Q: What surface does the binder cover, and what are the starting sequences? The target is a bacterial thioredoxin-like fold domain-containing protein, and the binder is a nanobody. Both are numbered sequentially along the chains shown.
Target: MKIEVLGPGCKRCDQLYDNVKSAILGDEGATGIHLEKINDIHYFAKMGVFMTPGLIINGKTVSAGKVLSVEEIKAKIKENL
Starting nanobody: QVQLQESGGGLVQAGGSLRLSCAASGRIYSDYYMGWFRQAPGTEREFVAAIRVGDGSTYYADSVKGRFTISIDKAKNTVYLQMNSLKPEDTAVYYCAALEFYSPDRMYTYWGQGTQVTVSS

Predicted starting complex, target first:
């Protein structure tokens, strides 16, 4: 599973990244998750992320413009298994 | 500062075609992206298509690839969405958007008011 956090380096983007790390931590099904932080506005546009932060799971944009909670991220991960 | 106005929405039968227009007022620079999004009742706003103003590079959501075409007429400051082979699941309010950026901390998104597209079965 590949998870990408899209953001230009803002506080909200960092908070989402930390929340994703927390959602993965302690989840036994989380082994083999590749987490990446992306700051490339051309990639944001390509992925339809016109408002940051963005969250992409396995090449699909699952959220934009929101700082999802740890529980919301766990739910998004389960939905994209 | 950019203002966006959509037009061309309406009722169409499944399998039909419709062309949406988005007239932009104000300055549109080559490094801007223009795009289309849609939102059906009870759902989140969904990306449809984007075009880079300067080089015409296009990107599409998988659900519309091969059926929808985004284009731009720079002389008219107008972005189009040609929608072919329409399906009932394409029913939504369609929004035009412009992504302006100067730096990572100076990114702005402008939205239009939306135009309704209804695809009857």

A: It covers a mostly nonpolar patch where a helix meets nearby loops. The target's helix offers I41, H42, F44, A45 and K46; its loops offer P8, G9, C10, N39, G48, V49, F50 and M51. The target's F50 is a hub, touched by the nanobody's F37, A50, A97, L99 and T109. The nanobody's Y33 packs on H42 and A45 and hydrogen-bonds to H42, while its F101 and M107 reach I41. No measured affinities support any of this: structures and binding outcomes alike are computed predictions.

Q: The first candidate combines Y33I/L99F/F101I. What happens to the parent sequence?

A: The predicted effect is strongly negative, so the parent sequence stays. Originally Y33 holds H42 and A45, L99 packs on F50, and F101 packs on I41. The model finds no dependable placement for the new side chains. All three remain largely nonpolar, so the contacts don't explain the size of the drop.

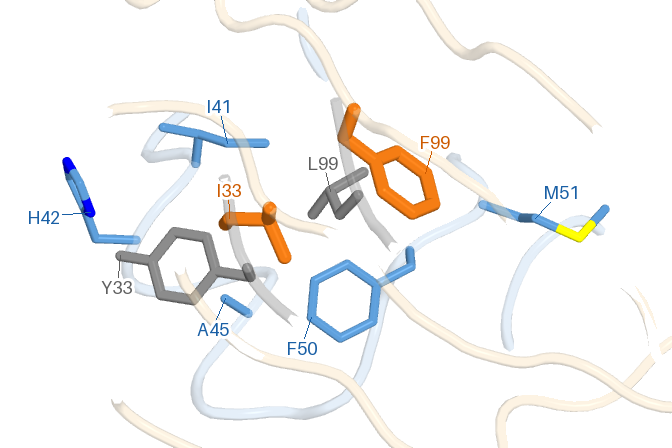
Y33I and L99F near the target's I41, H42, A45, F50 and M51, with old side chains gray, new ones orange and target residues blue. Here and below, any dashes link polar atoms that lie close in one sampled model; a bond that most other predictions lack is treated as absent in the text.

Q: What about Y33S/P104S/T109S?

A: Predicted affinity is lower, and the parent sequence is kept. S33 only grazes A45 and F50, losing tyrosine's packing and its hydrogen bond to H42. S109 no longer bonds to the backbone of F50, and M107 lets go of I41. S104 still brushes P8, now with N39. R52 gains packing on H42 and W111 on F50, but this doesn't offset the predicted loss. Serine's small size probably leaves position 33 underfilled.

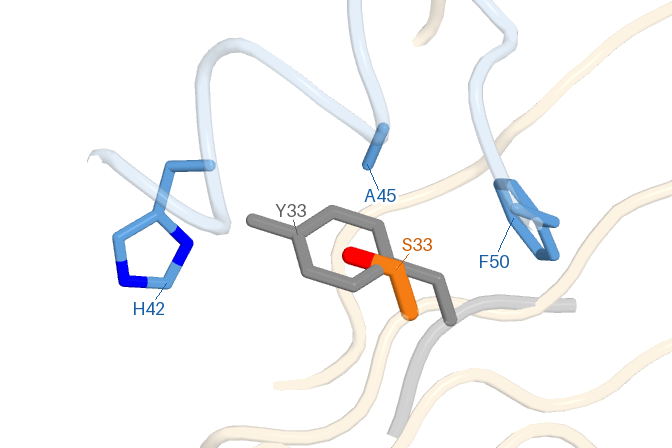
Y33S beside the target's H42, A45 and F50.

Q: And Y33A/G35M?

A: This candidate underperforms in silico by a wide margin, leaving the parent sequence unchanged. Y33 supplies packing and a hydrogen bond at H42, whereas G35 merely skims F50. Alanine can't make that side-chain bond and fills less space, a likely weakness. Methionine adds bulk at 35, but without a trustworthy pose its effect can't be separated.

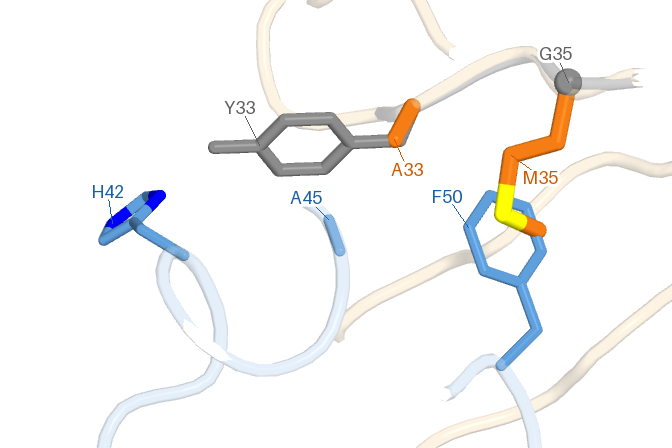
Y33A and G35M, laid onto the earlier design's pose, near the target's H42, A45 and F50.

Q: Does Y33S/R52N/T109V fare differently from the earlier serine candidate?

A: It is predicted to impair binding severely, so nothing carries forward. In the parent sequence, Y33 engages H42 and A45, R52 lightly touches H42, and T109 bonds to the backbone of F50. Valine has no side-chain hydroxyl to keep that last bond, which may contribute. The new interface is too uncertain to apportion blame.

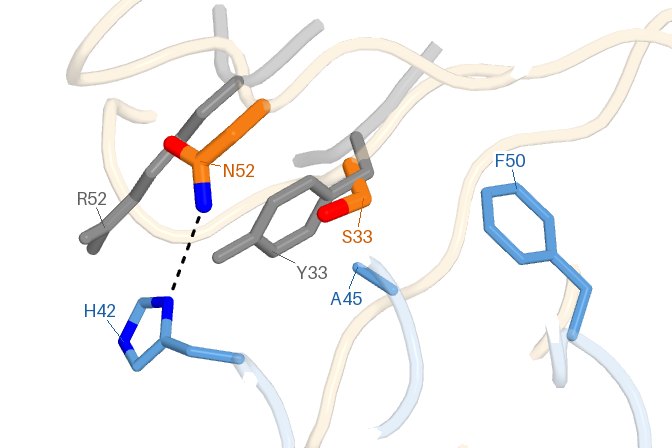
Y33S and R52N near the target's H42, A45 and F50.

Q: Now Y33R/Y59I/L99F: what does the model say?

A: Predicted affinity falls sharply; the parent sequence remains. Y33 had covered H42 and A45, Y59 had packed on K46, and L99 had packed on F50. Arginine brings a positive charge to a site bordered by nonpolar A45, a plausible mismatch. The replacements settle into no reliable arrangement, so their separate effects stay unknown.

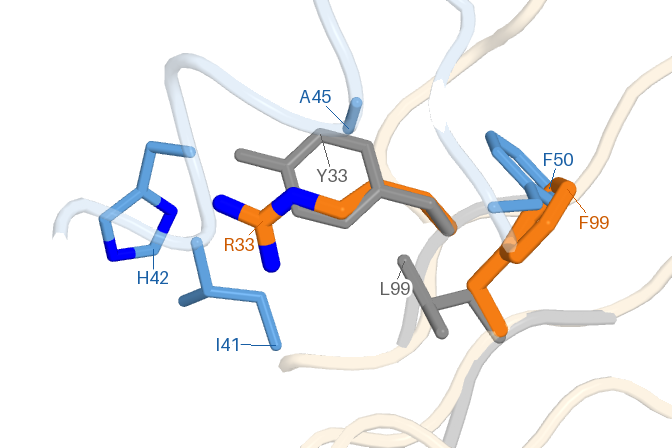
Y33R and L99F, laid onto the earlier design's pose, near the target's I41, H42, A45 and F50.

Q: How does Y59R/F101I/P104A compare?

A: It sits far below the parent sequence in predicted affinity and is dropped. Y59 packs on K46, F101 on I41, and P104 lightly meets P8. R59 would place one positive side chain near another, so repulsion from K46 is a reasonable suspicion. The modelled pose is too unsure to confirm it or to isolate the other two replacements.

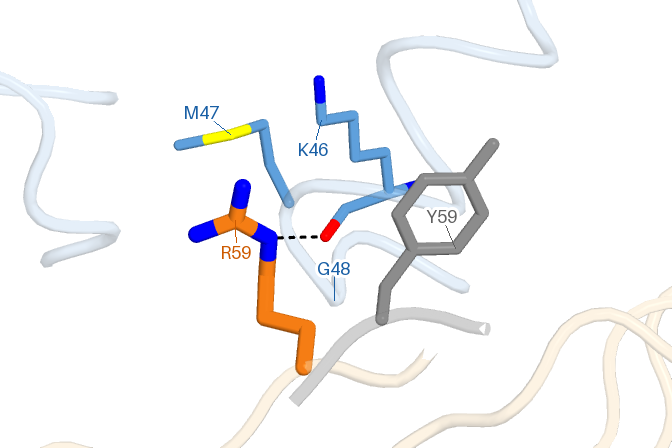
Y59R near the target's K46, M47 and G48.

Q: What does R52A/F101R/D105Y do?

A: The predicted effect is strongly positive, and all three replacements enter the parent sequence. R101 trades packing on I41 for a hydrogen bond to N39, and Y105 reaches P8, where D105 had no steady contact. A52 loses R52's light touch on H42. Elsewhere, Y33 adds I41, Y59 gains a hydrogen bond to H42, and M107 packs on P8. Arginine's polarity suits N39, a likely contribution, though the gain belongs to the trio.

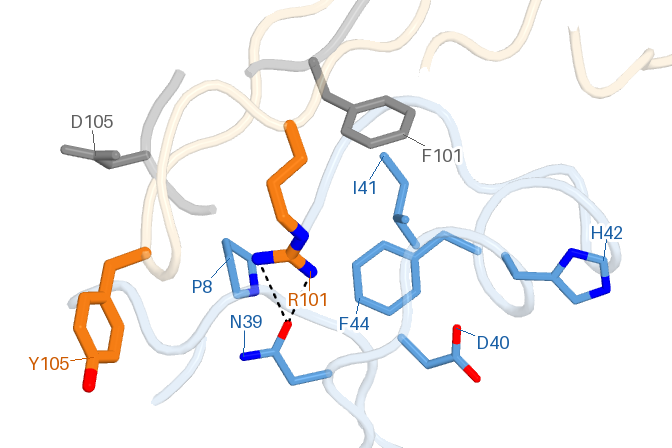
F101R and D105Y near the target's P8, N39, D40, I41, H42 and F44.

Q: With R52A/F101R/D105Y in the parent sequence, what follows from G35R/Y59R/Y105L?

A: Predicted affinity is much lower, so the parent sequence holds. Y59 now packs on H42 and K46 and bonds to H42; G35 grazes F50, and Y105 grazes P8. As before, arginine at 59 may be repelled by K46. No firm contacts emerge for the replacements, and G35R and Y105L can't be judged alone.

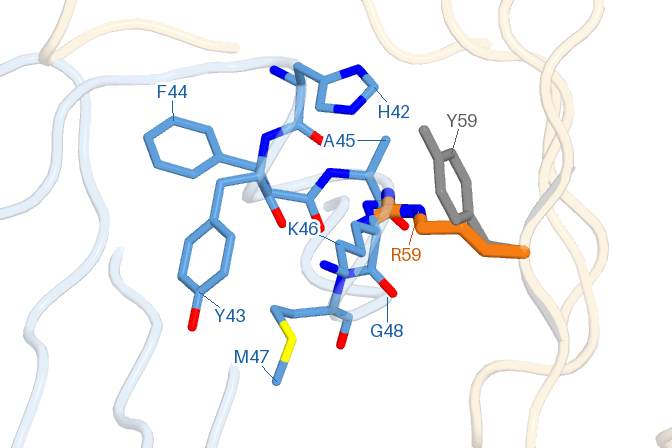
Y59R, laid onto the earlier design's pose, near the target's H42, Y43, F44, A45, K46, M47 and G48.

Q: What about Y33E/R101K/P104T?

A: In silico it underperforms badly, and the parent sequence stays. Y33 packs on I41, H42 and A45 while bonding to H42; R101 bonds to N39, and P104 brushes P8 and N39. Glutamate's charge is probably a poor match for I41 and A45. Lysine preserves the positive charge at 101, but the uncertain pose can't show whether it preserves the bond.

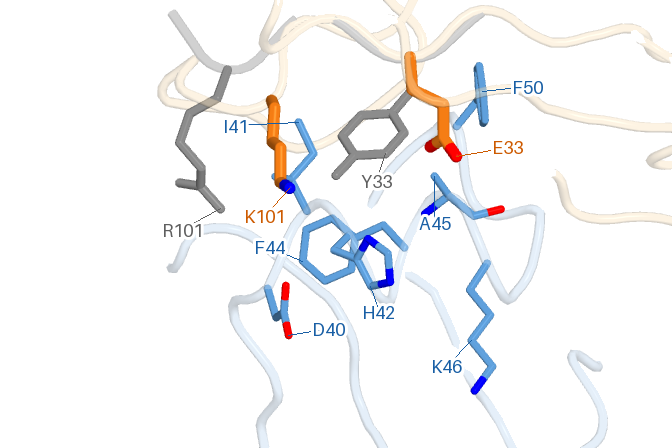
Y33E and R101K, laid onto the earlier design's pose, near the target's D40, I41, H42, F44, A45, K46 and F50.

Q: And R101L/Y105D?

A: Predicted affinity falls, though not drastically, and neither replacement is kept. L101 gains packing on I41 but gives up R101's hydrogen bond to N39. D105 still brushes P8. M107 gains T52, while Y33 loses I41 and Y59 loses its bond to H42. The lost polar contacts may outweigh the new nonpolar one; the pair doesn't reveal which replacement matters more.

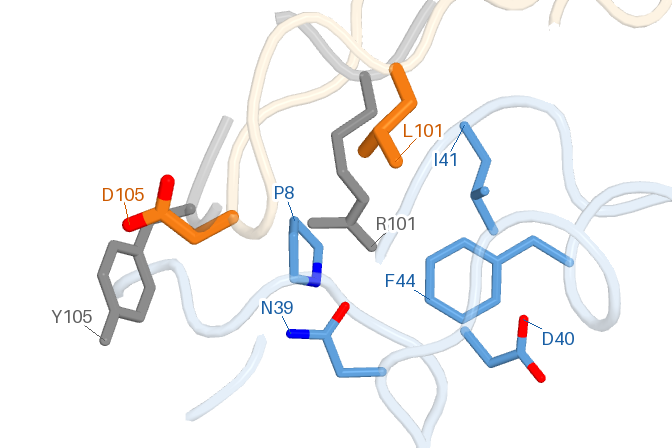
R101L and Y105D near the target's P8, N39, D40, I41 and F44.

Q: How does L99D/M107T perform?

A: It is predicted to impair binding strongly; the parent sequence is unchanged. L99 packs on I41 and F50, while M107 covers P8, I41 and F44. Aspartate puts charge against a nonpolar surface, a likely penalty, and threonine is shorter than methionine. The model resolves no convincing replacement contacts.

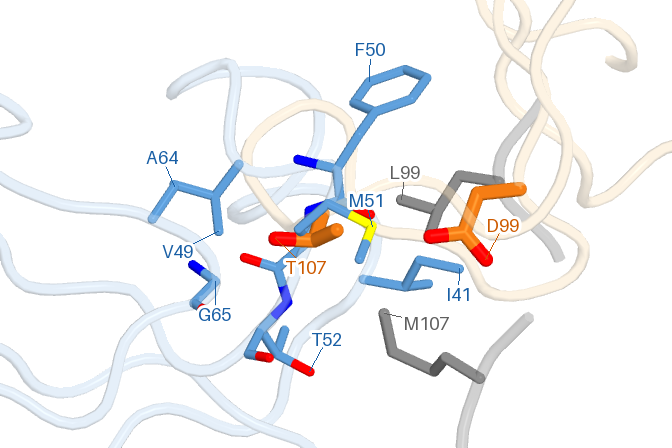
M107T and L99D, laid onto the earlier design's pose, near the target's I41, V49, F50, M51, T52, A64 and G65.

Q: What is the prediction for Y33T/L99F?

A: The predicted effect is heavily negative, and both replacements are discarded. Threonine is smaller than the tyrosine that packs on I41, H42 and A45, so lost coverage is a plausible factor. Phenylalanine keeps position 99 nonpolar beside I41 and F50, yet the pose is unreliable. The contacts don't establish what goes wrong there.

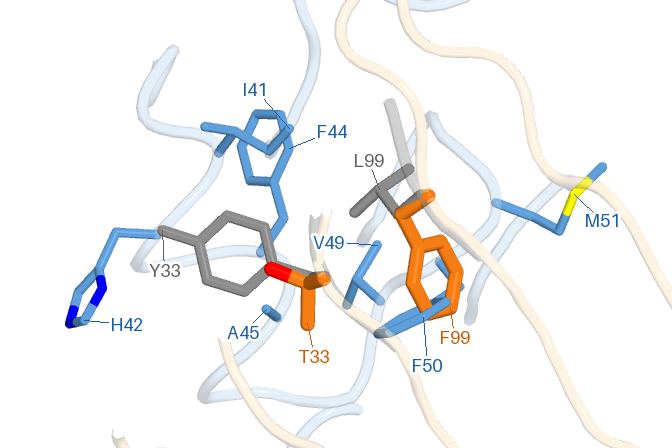
Y33T and L99F, laid onto the earlier design's pose, near the target's I41, H42, F44, A45, V49, F50 and M51.

Q: And L99R/T109V?

A: Predicted affinity drops steeply, so the parent sequence survives intact. L99 packs on I41 and F50; T109 packs on F50 and M51 and bonds to F50's backbone. Arginine's charge probably suits the first site poorly, while valine can't make the second site's side-chain hydrogen bond. Neither effect is isolated, and the new pose is unsettled.

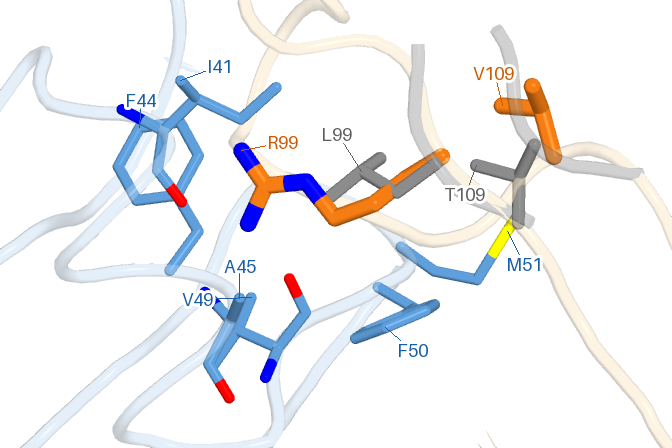
L99R and T109V, laid onto the earlier design's pose, near the target's I41, F44, A45, V49, F50 and M51.

Q: Where does Y33K/A97G lead?

A: To a large predicted loss, with the parent sequence retained. Y33 anchors I41, H42 and A45, and A97 packs on F50. Lysine introduces charge beside I41 and A45, a probable mismatch, while glycine removes A97's small side chain. No new contact can be assigned with confidence.

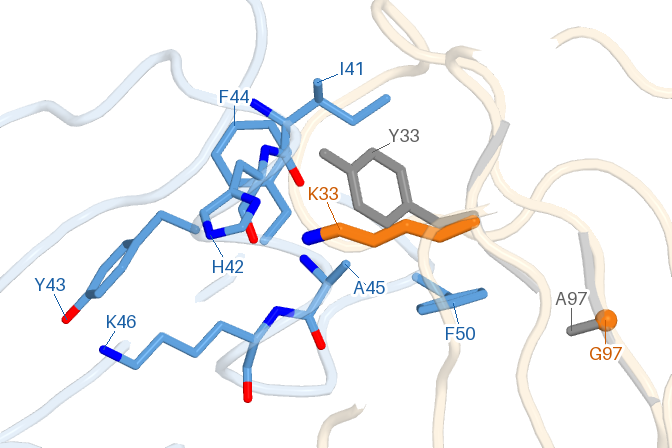
Y33K and A97G, laid onto the earlier design's pose, near the target's I41, H42, Y43, F44, A45, K46 and F50.

Q: What about Y33S/L99R/Y105D?

A: It underperforms by a large margin in silico, and none of it carries forward. The parent sequence uses Y33 on I41, H42 and A45, L99 on I41 and F50, and Y105 lightly on P8. Serine offers little packing and arginine adds charge at the nonpolar center, so both are suspects. The model gives no secure view of their contacts.

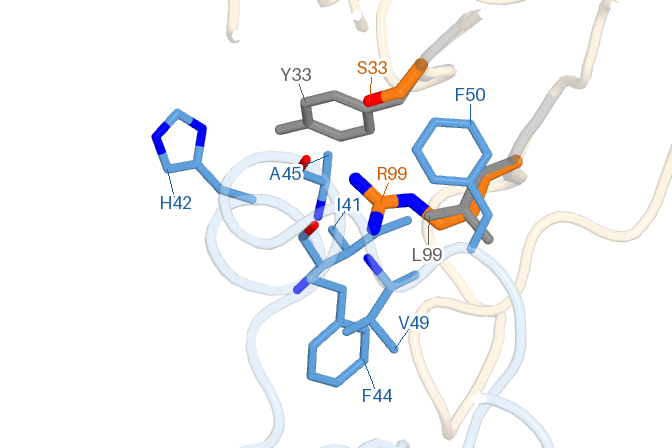
Y33S and L99R, laid onto the earlier design's pose, near the target's I41, H42, F44, A45, V49 and F50.

Q: And Y33M/Y59P/R101D?

A: Predicted affinity is far lower; the parent sequence remains. Y33 and Y59 both pack on and bond to H42, with Y59 also covering K46, while R101 bonds to N39. Proline lacks tyrosine's aromatic ring and hydroxyl, a likely cost at 59. Methionine is nonpolar and aspartate reverses the charge at 101, but the unclear pose leaves their shares unknown.

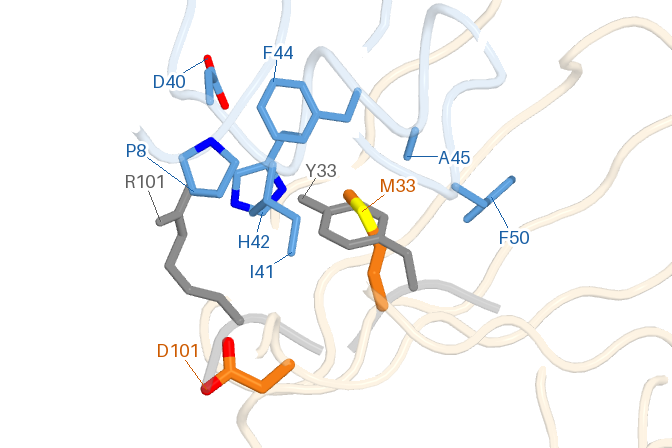
Y33M and R101D near the target's P8, D40, I41, H42, F44, A45 and F50.

Q: What does Y32D/Y33I/A97V change?

A: Predicted affinity is higher, and all three replacements join the parent sequence. I33 gives up the contacts with H42 but packs on I41, F44, A45 and F50, a nonpolar match that plausibly helps. V97 still packs on F50, and D32 just reaches I41. F47 gains F50, A50 gains A45, and D55 bonds to H42. Against that, E44 loses its salt bridge to K66, Y59 its bond to H42, and L99 its packing on I41. The benefit belongs to the combination.

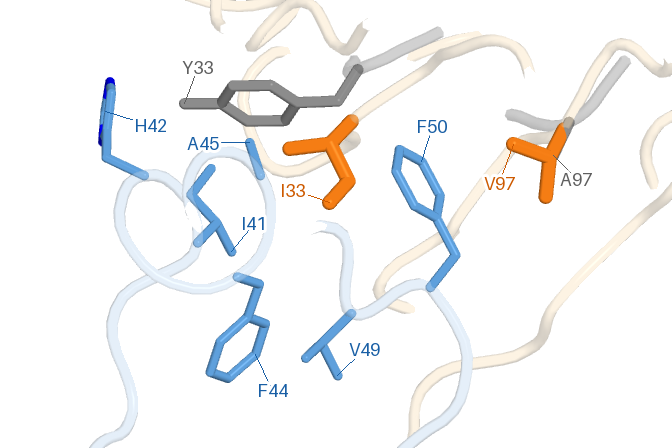
Y33I and A97V near the target's I41, H42, F44, A45, V49 and F50.

Q: With those added, what about I28L/A52I?

A: The pair outperforms the parent sequence in silico, and both replacements are kept. A52 packs on H42; I52 covers I41 as well, so its larger nonpolar side chain is a plausible source of the gain. Position 28 has no steady target contact before or after. D55 loses packing on H42 but keeps its hydrogen bond, and R101 loses its bond to N39.

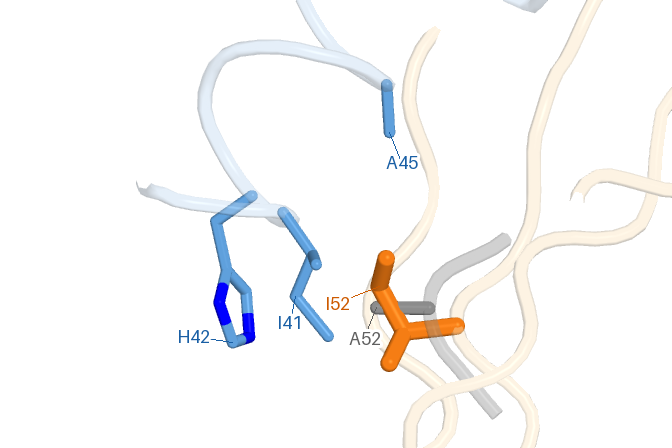
A52I near the target's I41, H42 and A45.

Q: Which sequence is the overall best, and how does it compare with the start?

A: It is the parent sequence with I28L/A52I included, and its predicted affinity is far higher than the starting nanobody's. Relative to the start, it carries I28L/Y32D/Y33I/R52I/A97V/F101R/D105Y.
Final nanobody: QVQLQESGGGLVQAGGSLRLSCAASGRLYSDDIMGWFRQAPGTEREFVAAIIVGDGSTYYADSVKGRFTISIDKAKNTVYLQMNSLKPEDTAVYYCVALERYSPYRMYTYWGQGTQVTVSS

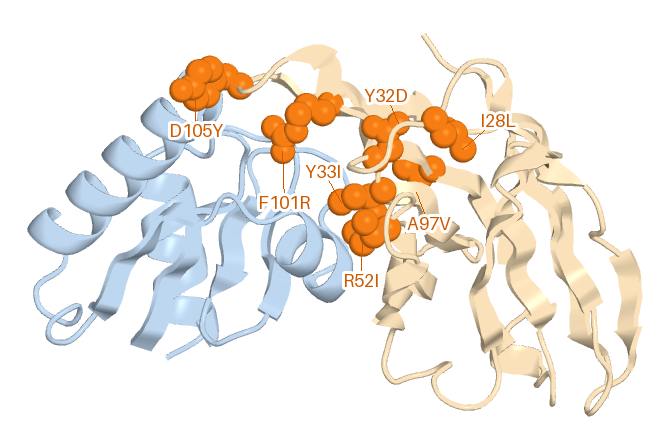
The whole final complex, with the target pale blue, the binder pale orange, and side chains that differ from the start shown as orange spheres.

Q: What, then, does this target want from a binder?

A: The predictions favor a nonpolar core around the target's F50, I41, F44 and A45. In the final model, the binder's I33 touches all four, I52 covers I41 and H42, and F37, F47, A50, V97 and L99 gather at F50. At 33, isoleucine succeeds only in its later combination; small or charged replacements never do, though always alongside other changes. At 99, leucine is the safest choice: phenylalanine, aspartate and arginine all appear in failed combinations.

Around that core, the predictions favor keeping tyrosine at 59 over H42, A45 and K46; arginine, isoleucine and proline there all accompany large losses. Threonine at 109 is worth keeping for its bond to F50's backbone, and methionine at 107 for packing on P8 and F44. D55 offers a polar partner for H42. Arginine at 101 and tyrosine at 105 arrive in a successful trio, but R101's bond to N39 is absent from the final model, so that bond seems dispensable in this setting. Above all, avoid placing charge against the nonpolar center or another positive side chain near K46. These remain cautious lessons, since no replacement is tested alone.